# Substitutions in a helical minibinder against a GON domain protein

The target was a GON domain-containing protein from an unclassified member of the Euryarchaeota: MRMSLKAVLDEREIDPVLAGVCGIYCGTCEVYRAWVAQDRERLLEIAGARGVPVDRVLCTGCRMPGNFCFVGACPIRSCAESKGLAFCADCPEFPCAKIERAVEVAPGRVAVVQNGSRIRAIGWYAWLREQDARWRCPACHAKVAARDAACRTCGTVLGIP

The starting design was a minibinder of 63 residues in three helices: MKLKEFEKLLEEQIKEYVKQGESEKLEELKKAFKQFSPEEKAKVKLKFSKKIEEADEKVEKRQ

Backbone model:
């Protein structure tokens, strides 16, 4: 049987897809987590809370080909792609007007400027390791979403900023 | 094999794979990839995963 190209890179490590182009850490996004896990009950909860049909609650990550995103087309991702940049943090204009506008109007992007600054300081891989460690329940170490008031696994009240 | 040499060869093999539906050095690349550090592996995945997905899709559609 013929080896596919995907098999060449089939090794375990922290998944770089979790590092969004603009500086979002996808590992803490409720939509991304629910979609990747195929958690239909959670997807229905999110859809209800947001007042949208459940078939619009999807996110494959901004680094995947043909990605589907619940916010639709993303000018920030398109800009980075046109410049051949893996991260907006690598752009000399960062934080540009597009990034600053996104921080102002999209609550899920409030940390993007801080994240971009950290990426510039220590590199995206070290930043991604920090994010993986940060967004965990202090009691049971289960992964948590940024907006969880309490750990969904053990109930511990979260104070993660 | 150094990381830059690996990346150059991988790019060449992706092009060959798209043209021919296969590539003769994929096993060599797989063995070399296993020897990189976790950070090096993540960097390669960041740079190449989209290209590889697109290439596999192109070849799959032909079949």
């Amino acid at each position: 049987m013929r080896m596919s190209l995907k098999a060449v890179l089939d090794e375990r490590e922290i998944d770089p897809v979790l590092a969004g182009v603009c500086g979002i850490y996808c590992g803490t996004c409720e939509v991304y987590r629910a979609w990747v896990a195929q958690d239909r009950e959670r997807l229905l909860e999110i859809a209800g809370a947001r007042g949208v049909p459940v078939d619009r609650v999807l996110c494959t990550g901004c680094r995947m080909p043909g990605n589907f995103c619940f916010v639709g087309a993303c000018p920030i991702r398109s800009c980075a792609e046109s410049k051949g940049l893996a991260f907006c943090a690598d752009c000399p204009e960062f934080p540009c007007a597009k990034i600053e506008r996104a921080v102002e109007v999209a609550p899920g992007r409030v940390a993007v400027v801080q994240n971009g600054s950290r990426i510039r300081a220590i590199g995206w891989y070290a930043w991604l390791r920090e994010q993986d460690a940060r967004w965990r329940c202090p009691a049971c170490h289960a992964k948590v979403a940024a907006r969880d008031a309490a750990c969904r696994t053990c109930g511990t009240v979260l104070g993660i900023p | 094999m150094k990381l830059k040499e690996f990346e150059k060869l991988l790019e060449e093999q992706i092009k060959e794979y798209v043209k021919q539906g296969e590539s003769e050095k994929l096993e060599e690349l797989k063995k070399a990839f296993k020897q990189f550090s976790p950070e090096e592996k993540a960097k390669v995945k960041l740079k190449f995963s989209k290209k590889i997905e697109e290439a596999d899709e192109k070849v799959e559609k032909r079949q």

The site had two parts. The binder's first two helices and part of its third gathered around the target's N-terminal segment, including Met3, Leu5, Val8, Leu9 and Glu11. The third helix also ran across target Pro16, Arg63, Met64, Pro65, Trp124 and Tyr125.

All structures and binding outcomes here came from computation, and none was measured. Each variant was built on and compared with the reference, meaning the best design up to that point.

## E53M

E53M was predicted to stabilize the complex. Glu53, in the binder's third helix, had rested against target Met64 and Pro65, and methionine kept the same partners. Both have nonpolar side chains, so the gain probably came from covering them with a flexible hydrophobic group in place of a carboxylate that prefers water. This variant became the reference.

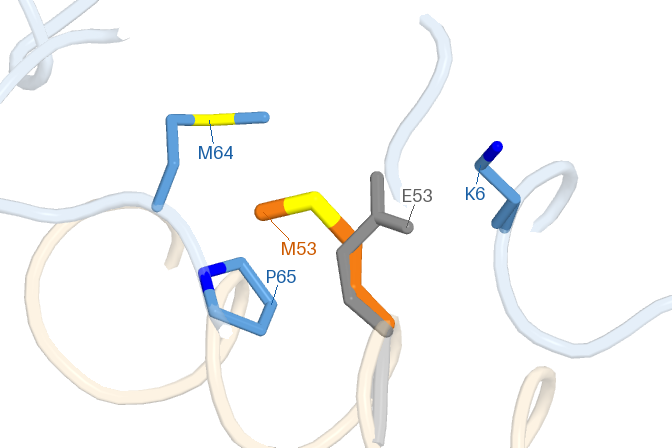
E53M beside target Lys6, Met64 and Pro65, with the old side chain in gray, the new one in orange and target residues in blue. In every panel, a dashed line is a polar contact in that particular model; only those that persist from model to model count as bonds in the text.

## K25M

K25M left predicted binding essentially unchanged. Neither lysine nor methionine at this binder loop position made a lasting contact with the target. Adding a hydrophobic group evidently achieved little without a surface for it to cover, and Lys25 stayed.

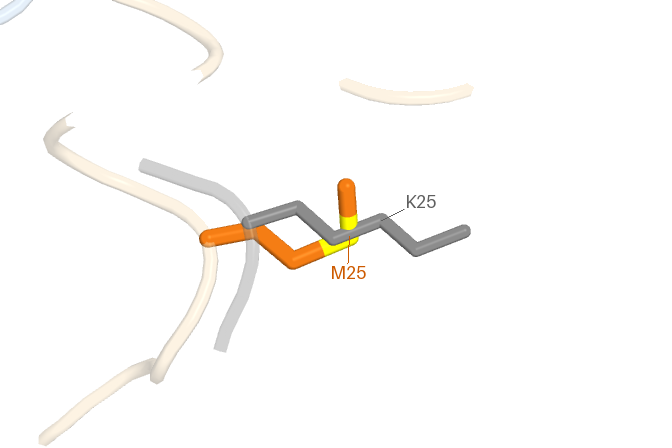
K25M, with no target residue near enough to be drawn.

## Y17Q

With Y17Q, the binder was predicted to bind worse. Tyr17 in its first helix lay against target Leu5. Glutamine still reached that leucine, but a polar amide is probably a poorer cover for it than a broad aromatic ring. The reference kept tyrosine.

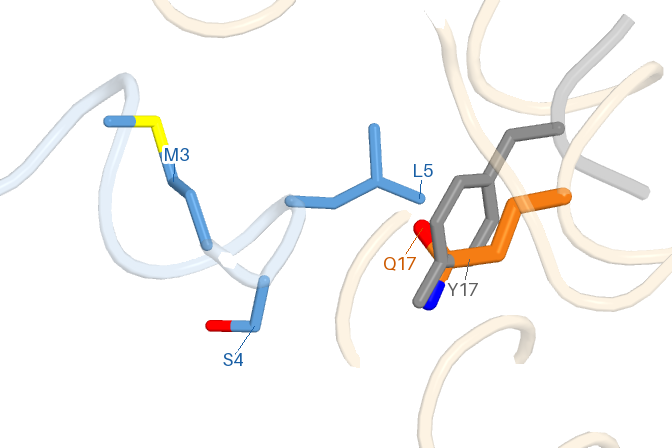
Y17Q near target Met3, Ser4 and Leu5.

## K45S + K50N

K45S + K50N was predicted to destabilize the complex severely. In the reference, binder Lys45 lay along target Leu9 and Pro16 and donated a hydrogen bond to the backbone of Glu11. Binder Lys50 touched target Pro65 and formed a salt bridge with Glu81.

The variant could not be placed reliably on the target, so its contacts were unknown. Serine and asparagine lack both the reach and the charge of lysine, which may explain the loss, though the blame could not be divided between them. Both lysines were retained.

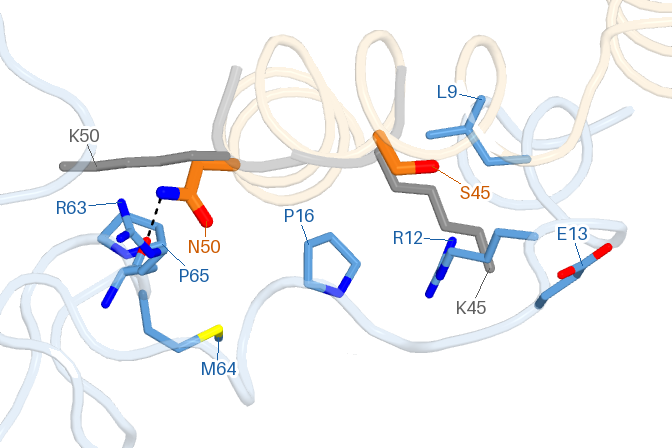
K45S + K50N among target residues including Leu9, Glu13, Pro16 and Pro65.

## K31N

Predicted binding was about the same with K31N. This position in the binder's second helix had no persistent target partner before or after, so the interface apparently had little use for its charge or length. The substitution was not adopted.

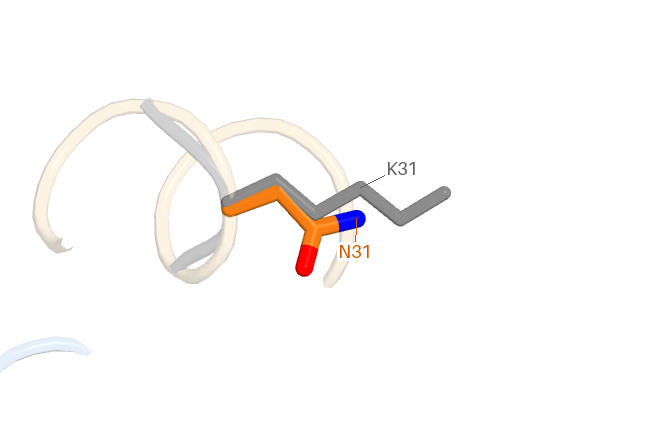
K31N, with no target residue within drawing range.

## L10K + E27Y

The L10K + E27Y variant was predicted to bind far worse. Leu10 in the binder's first helix had only grazed target Leu9, while Glu27 in the second had leaned on target Met3. No dependable binding arrangement emerged for the variant. A charge at position 10 may have disturbed packing between the binder's helices, or tyrosine may have fitted poorly beside Met3. Neither substitution was kept.

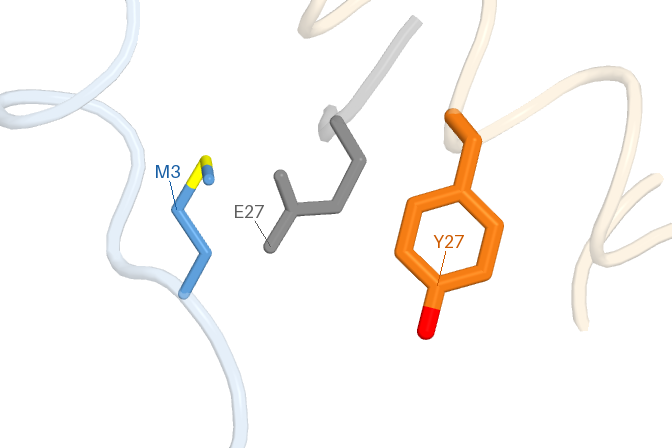
E27Y beside target Met3, with the variant overlaid on the earlier design's pose.

## E27L + I52V

E27L + I52V was predicted to bind better. Binder Leu27 took over the glutamate's contact with target Met3, offering a nonpolar partner to a nonpolar side chain. In the third helix, the smaller Val52 preserved isoleucine's contacts with target Leu5, Lys6 and Leu9.

Nearby, binder Leu29 gained a contact with target Val8 and binder Asp56 with target Ser4, while binder Lys45 lost its packing against target Leu9. The N-terminal segment may have settled more snugly, but neither substitution was tested alone. Both entered the reference.

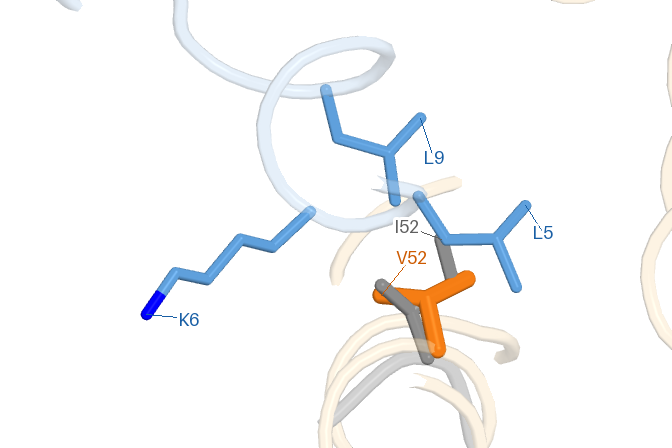
I52V against target Leu5, Lys6 and Leu9.

## K41Q

A less stable complex was predicted for K41Q. Lys41, in the binder's third helix, had formed salt bridges with target Glu11 and Glu13. Neutral glutamine only rested against Glu11. This acidic loop therefore seemed to favor a positive partner, and lysine remained.

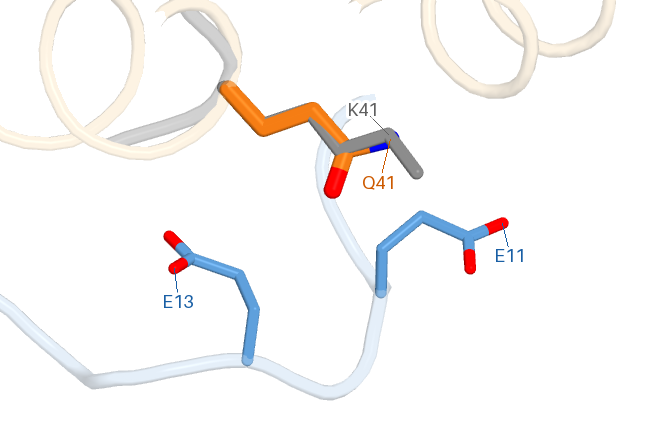
K41Q beside target Glu11 and Glu13.

## F6Y + L46M

F6Y + L46M was predicted to destabilize the complex. At binder position 6, both aromatic residues just brushed target Val8 and Leu9. Binder Leu46, in the third helix, had occupied a pocket lined by target Pro16, Arg63, Ala86 and Trp124. Methionine exchanged the Ala86 contact for Phe87, and binder Leu29 lost touch with target Val8.

The tyrosine hydroxyl might have been unwelcome in nonpolar surroundings, but the contacts did not reveal which substitution was responsible. The pair was set aside.

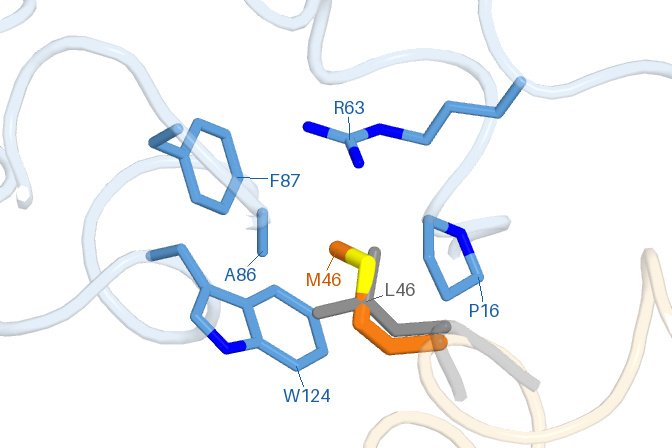
L46M among target Pro16, Arg63, Ala86, Phe87 and Trp124.

## K43R

K43R made no appreciable difference to predicted stability. Arginine lay against target Trp124 as the binder's lysine had, and binder Lys45 regained contact with target Leu9. The two long, positive side chains appeared interchangeable here, so the reference stood.

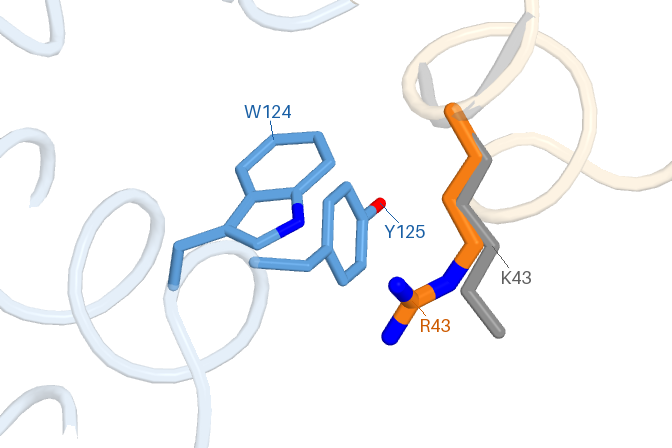
K43R near target Trp124 and Tyr125.

## L46A

For L46A, predicted binding was much worse. Alanine maintained none of the binder leucine's contacts with target Pro16, Arg63, Ala86 and Trp124. The interface also shifted: binder Glu39 left target Tyr125, for example, while binder Lys34 found a salt bridge with target Glu13.

The new contacts did not compensate. Because this was a single substitution, it gave direct evidence that the pocket favored more than a methyl group. Leu46 stayed in the reference.

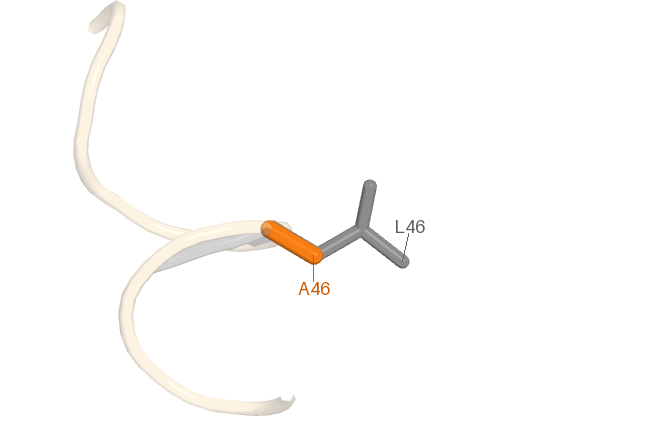
L46A, with the old binder overlaid on the new pose and no target residue close enough to draw.

## F33H + Q63E

A large loss of predicted stability followed F33H + Q63E. Phe33 in the binder's second helix had covered target Leu9 and Glu11. Histidine kept Leu9 and hydrogen-bonded to the target backbone at Val8, but lost Glu11. At the binder's C terminus, Glu63 formed a salt bridge with target Arg2, where glutamine had had no regular partner.

Elsewhere, binder Lys45 gained a salt bridge with target Asp15, Lys41 lost its bridge with target Glu13, and Lys30 lost its hydrogen bond to the backbone of target Ala7. Putting a smaller, polar ring against Leu9 was a plausible cause of the decline, although it was not isolated. The variant was dropped.

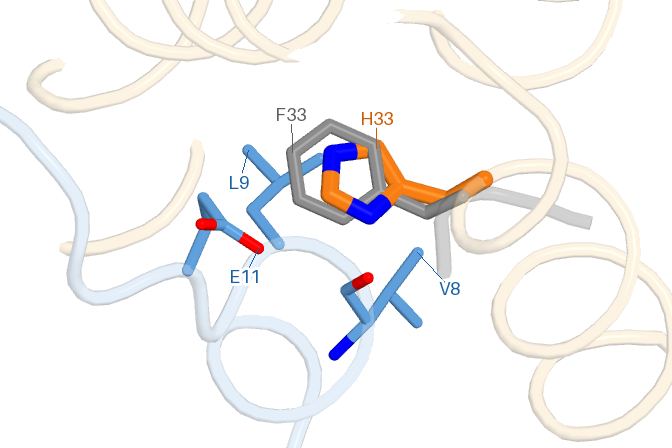
F33H beside target Val8, Leu9 and Glu11.

## V44L + L46F

V44L + L46F was predicted to bind worse. Binder position 44 only skimmed target Leu9 with either side chain. Phe46 kept the leucine's pocket contacts and added target Phe87, but binder Lys41 parted from target Glu13 and binder Asp56 from target Ser4. The extra bulk at one or both positions may have nudged the third helix out of place. Neither substitution was carried forward.

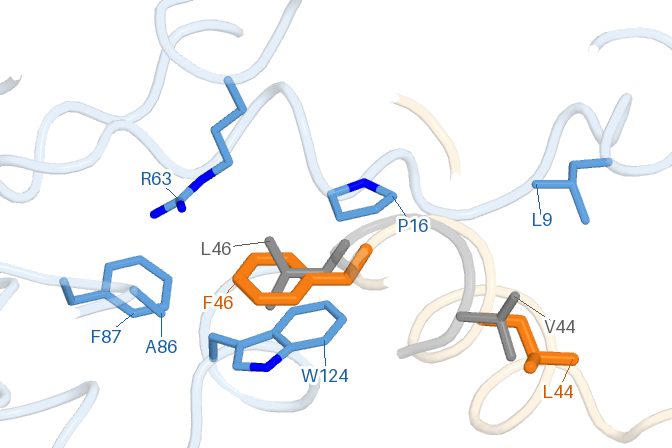
V44L + L46F with target Leu9, Pro16, Arg63, Ala86, Phe87 and Trp124.

## K43E + L46M

K43E + L46M was predicted to stabilize the complex. Binder Glu43 gave up the lysine's contact with target Trp124, while Met46 reached target Phe87 and kept Pro16, Arg63, Ala86 and Trp124. Binder Lys45 gained a hydrogen bond to the backbone of target Leu9, Lys41 shifted its packing from target Glu11 to Ile14, and Pro38 replaced Glu39 against target Tyr125.

Flexible methionine may have suited the pocket in this arrangement. However, L46M had also been part of an unfavorable pair with F6Y, so the gain could not be assigned to it alone. Both substitutions joined the reference.

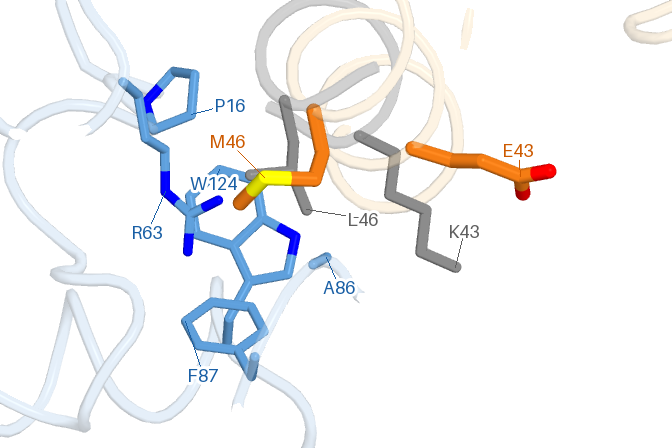
K43E + L46M with target Pro16, Arg63, Ala86, Phe87 and Trp124.

## M53I

M53I weakened predicted binding. Isoleucine still touched target Met64 and Pro65, but binder Phe6 lost target Leu9 and the backbone of binder Gly21 lost a hydrogen bond to target Arg2. A new salt bridge from binder Glu22 to that arginine did not make up the difference.

Since methionine had outperformed both glutamate and isoleucine, this patch probably favored a side chain that was long and flexible as well as nonpolar. Met53 was retained.

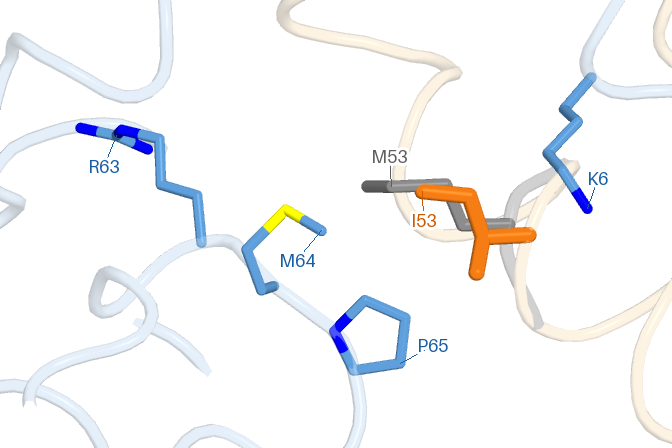
M53I near target Lys6, Arg63, Met64 and Pro65.

## K50R + E54M

The complex was predicted to be about equally stable with K50R + E54M. Binder Arg50 preserved the contact with target Pro65 and the salt bridge with Glu81, and added a hydrogen bond to the backbone of Met64. Like lysine, it sat near the target's positively charged Arg77. Binder Met54 touched target Pro65 as glutamate had. The added bond and nonpolar surface brought no net benefit, and the reference was unchanged.

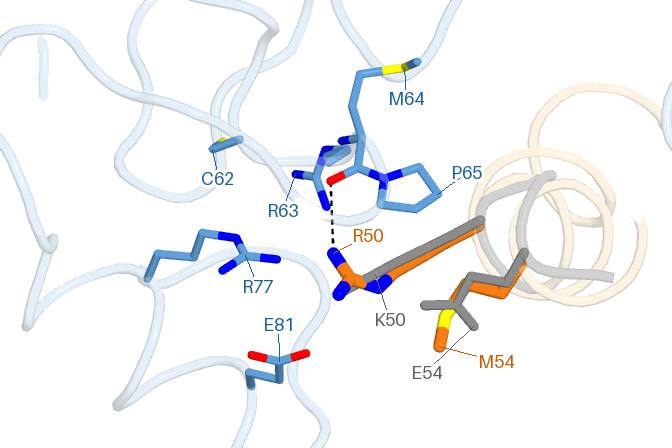
K50R + E54M near target Met64, Pro65, Arg77 and Glu81.

## M46L + E57I

M46L + E57I was predicted to destabilize the complex greatly. Restored binder Leu46 touched the same pocket residues as methionine, including target Phe87, and binder Ile57 kept the glutamate's contact with target Pro65. Binder Lys41 moved its packing from target Ile14 back to Glu11 and Glu13, Glu39 replaced Pro38 against target Tyr125, and Phe6 lost target Leu9.

These shifts did not explain so large a decline, especially as leucine had served in earlier references. Met46 and Glu57 were kept.

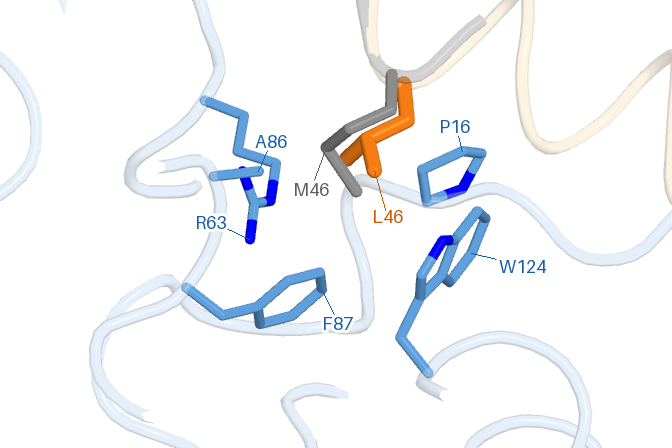
M46L among target Pro16, Arg63, Ala86, Phe87 and Trp124.

## The resulting design

The best design carried E27L + K43E + L46M + I52V + E53M: MKLKEFEKLLEEQIKEYVKQGESEKLLELKKAFKQFSPEEKAEVKMKFSKKVMEADEKVEKRQ

It was predicted to bind far better than the starting design, and its interface was modelled with confidence.

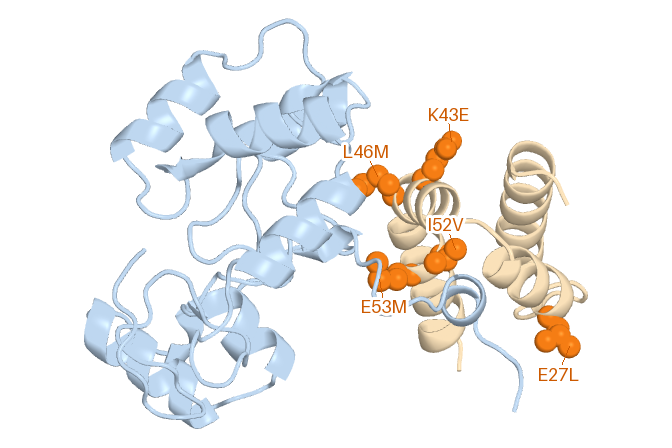
The whole final complex, with the target in pale blue, the binder in pale orange and side chains that differ from the start as orange spheres.

## What the predictions favor against this target

The predictions favor nonpolar cover for the target's N-terminal segment. Binder Tyr17, Leu26, Leu27, Phe33 and Val52 supplied it around target Met3, Leu5, Val8 and Leu9, with the most direct evidence supporting the ring at position 17. Along the third helix, they favor a substantial hydrophobic residue at position 46, methionine in the best design, for the pocket between target Pro16 and Trp124. They also favor a flexible methionine at position 53 over target Met64 and Pro65.

Long, positive side chains suited the polar parts of the site: binder Lys41 for target Glu11, Lys45 for the backbone of the same loop, and lysine or arginine at position 50 for target Glu81. Positions 45 and 50 were shortened only together, so their separate contributions remained uncertain.

The predictions argue against emptying the pocket at position 46, neutralizing Lys41, branching the side chain at position 53, or trading aromatic cover for polar groups. Substitutions away from the interface, at binder positions 25 and 31, offered no modelled benefit.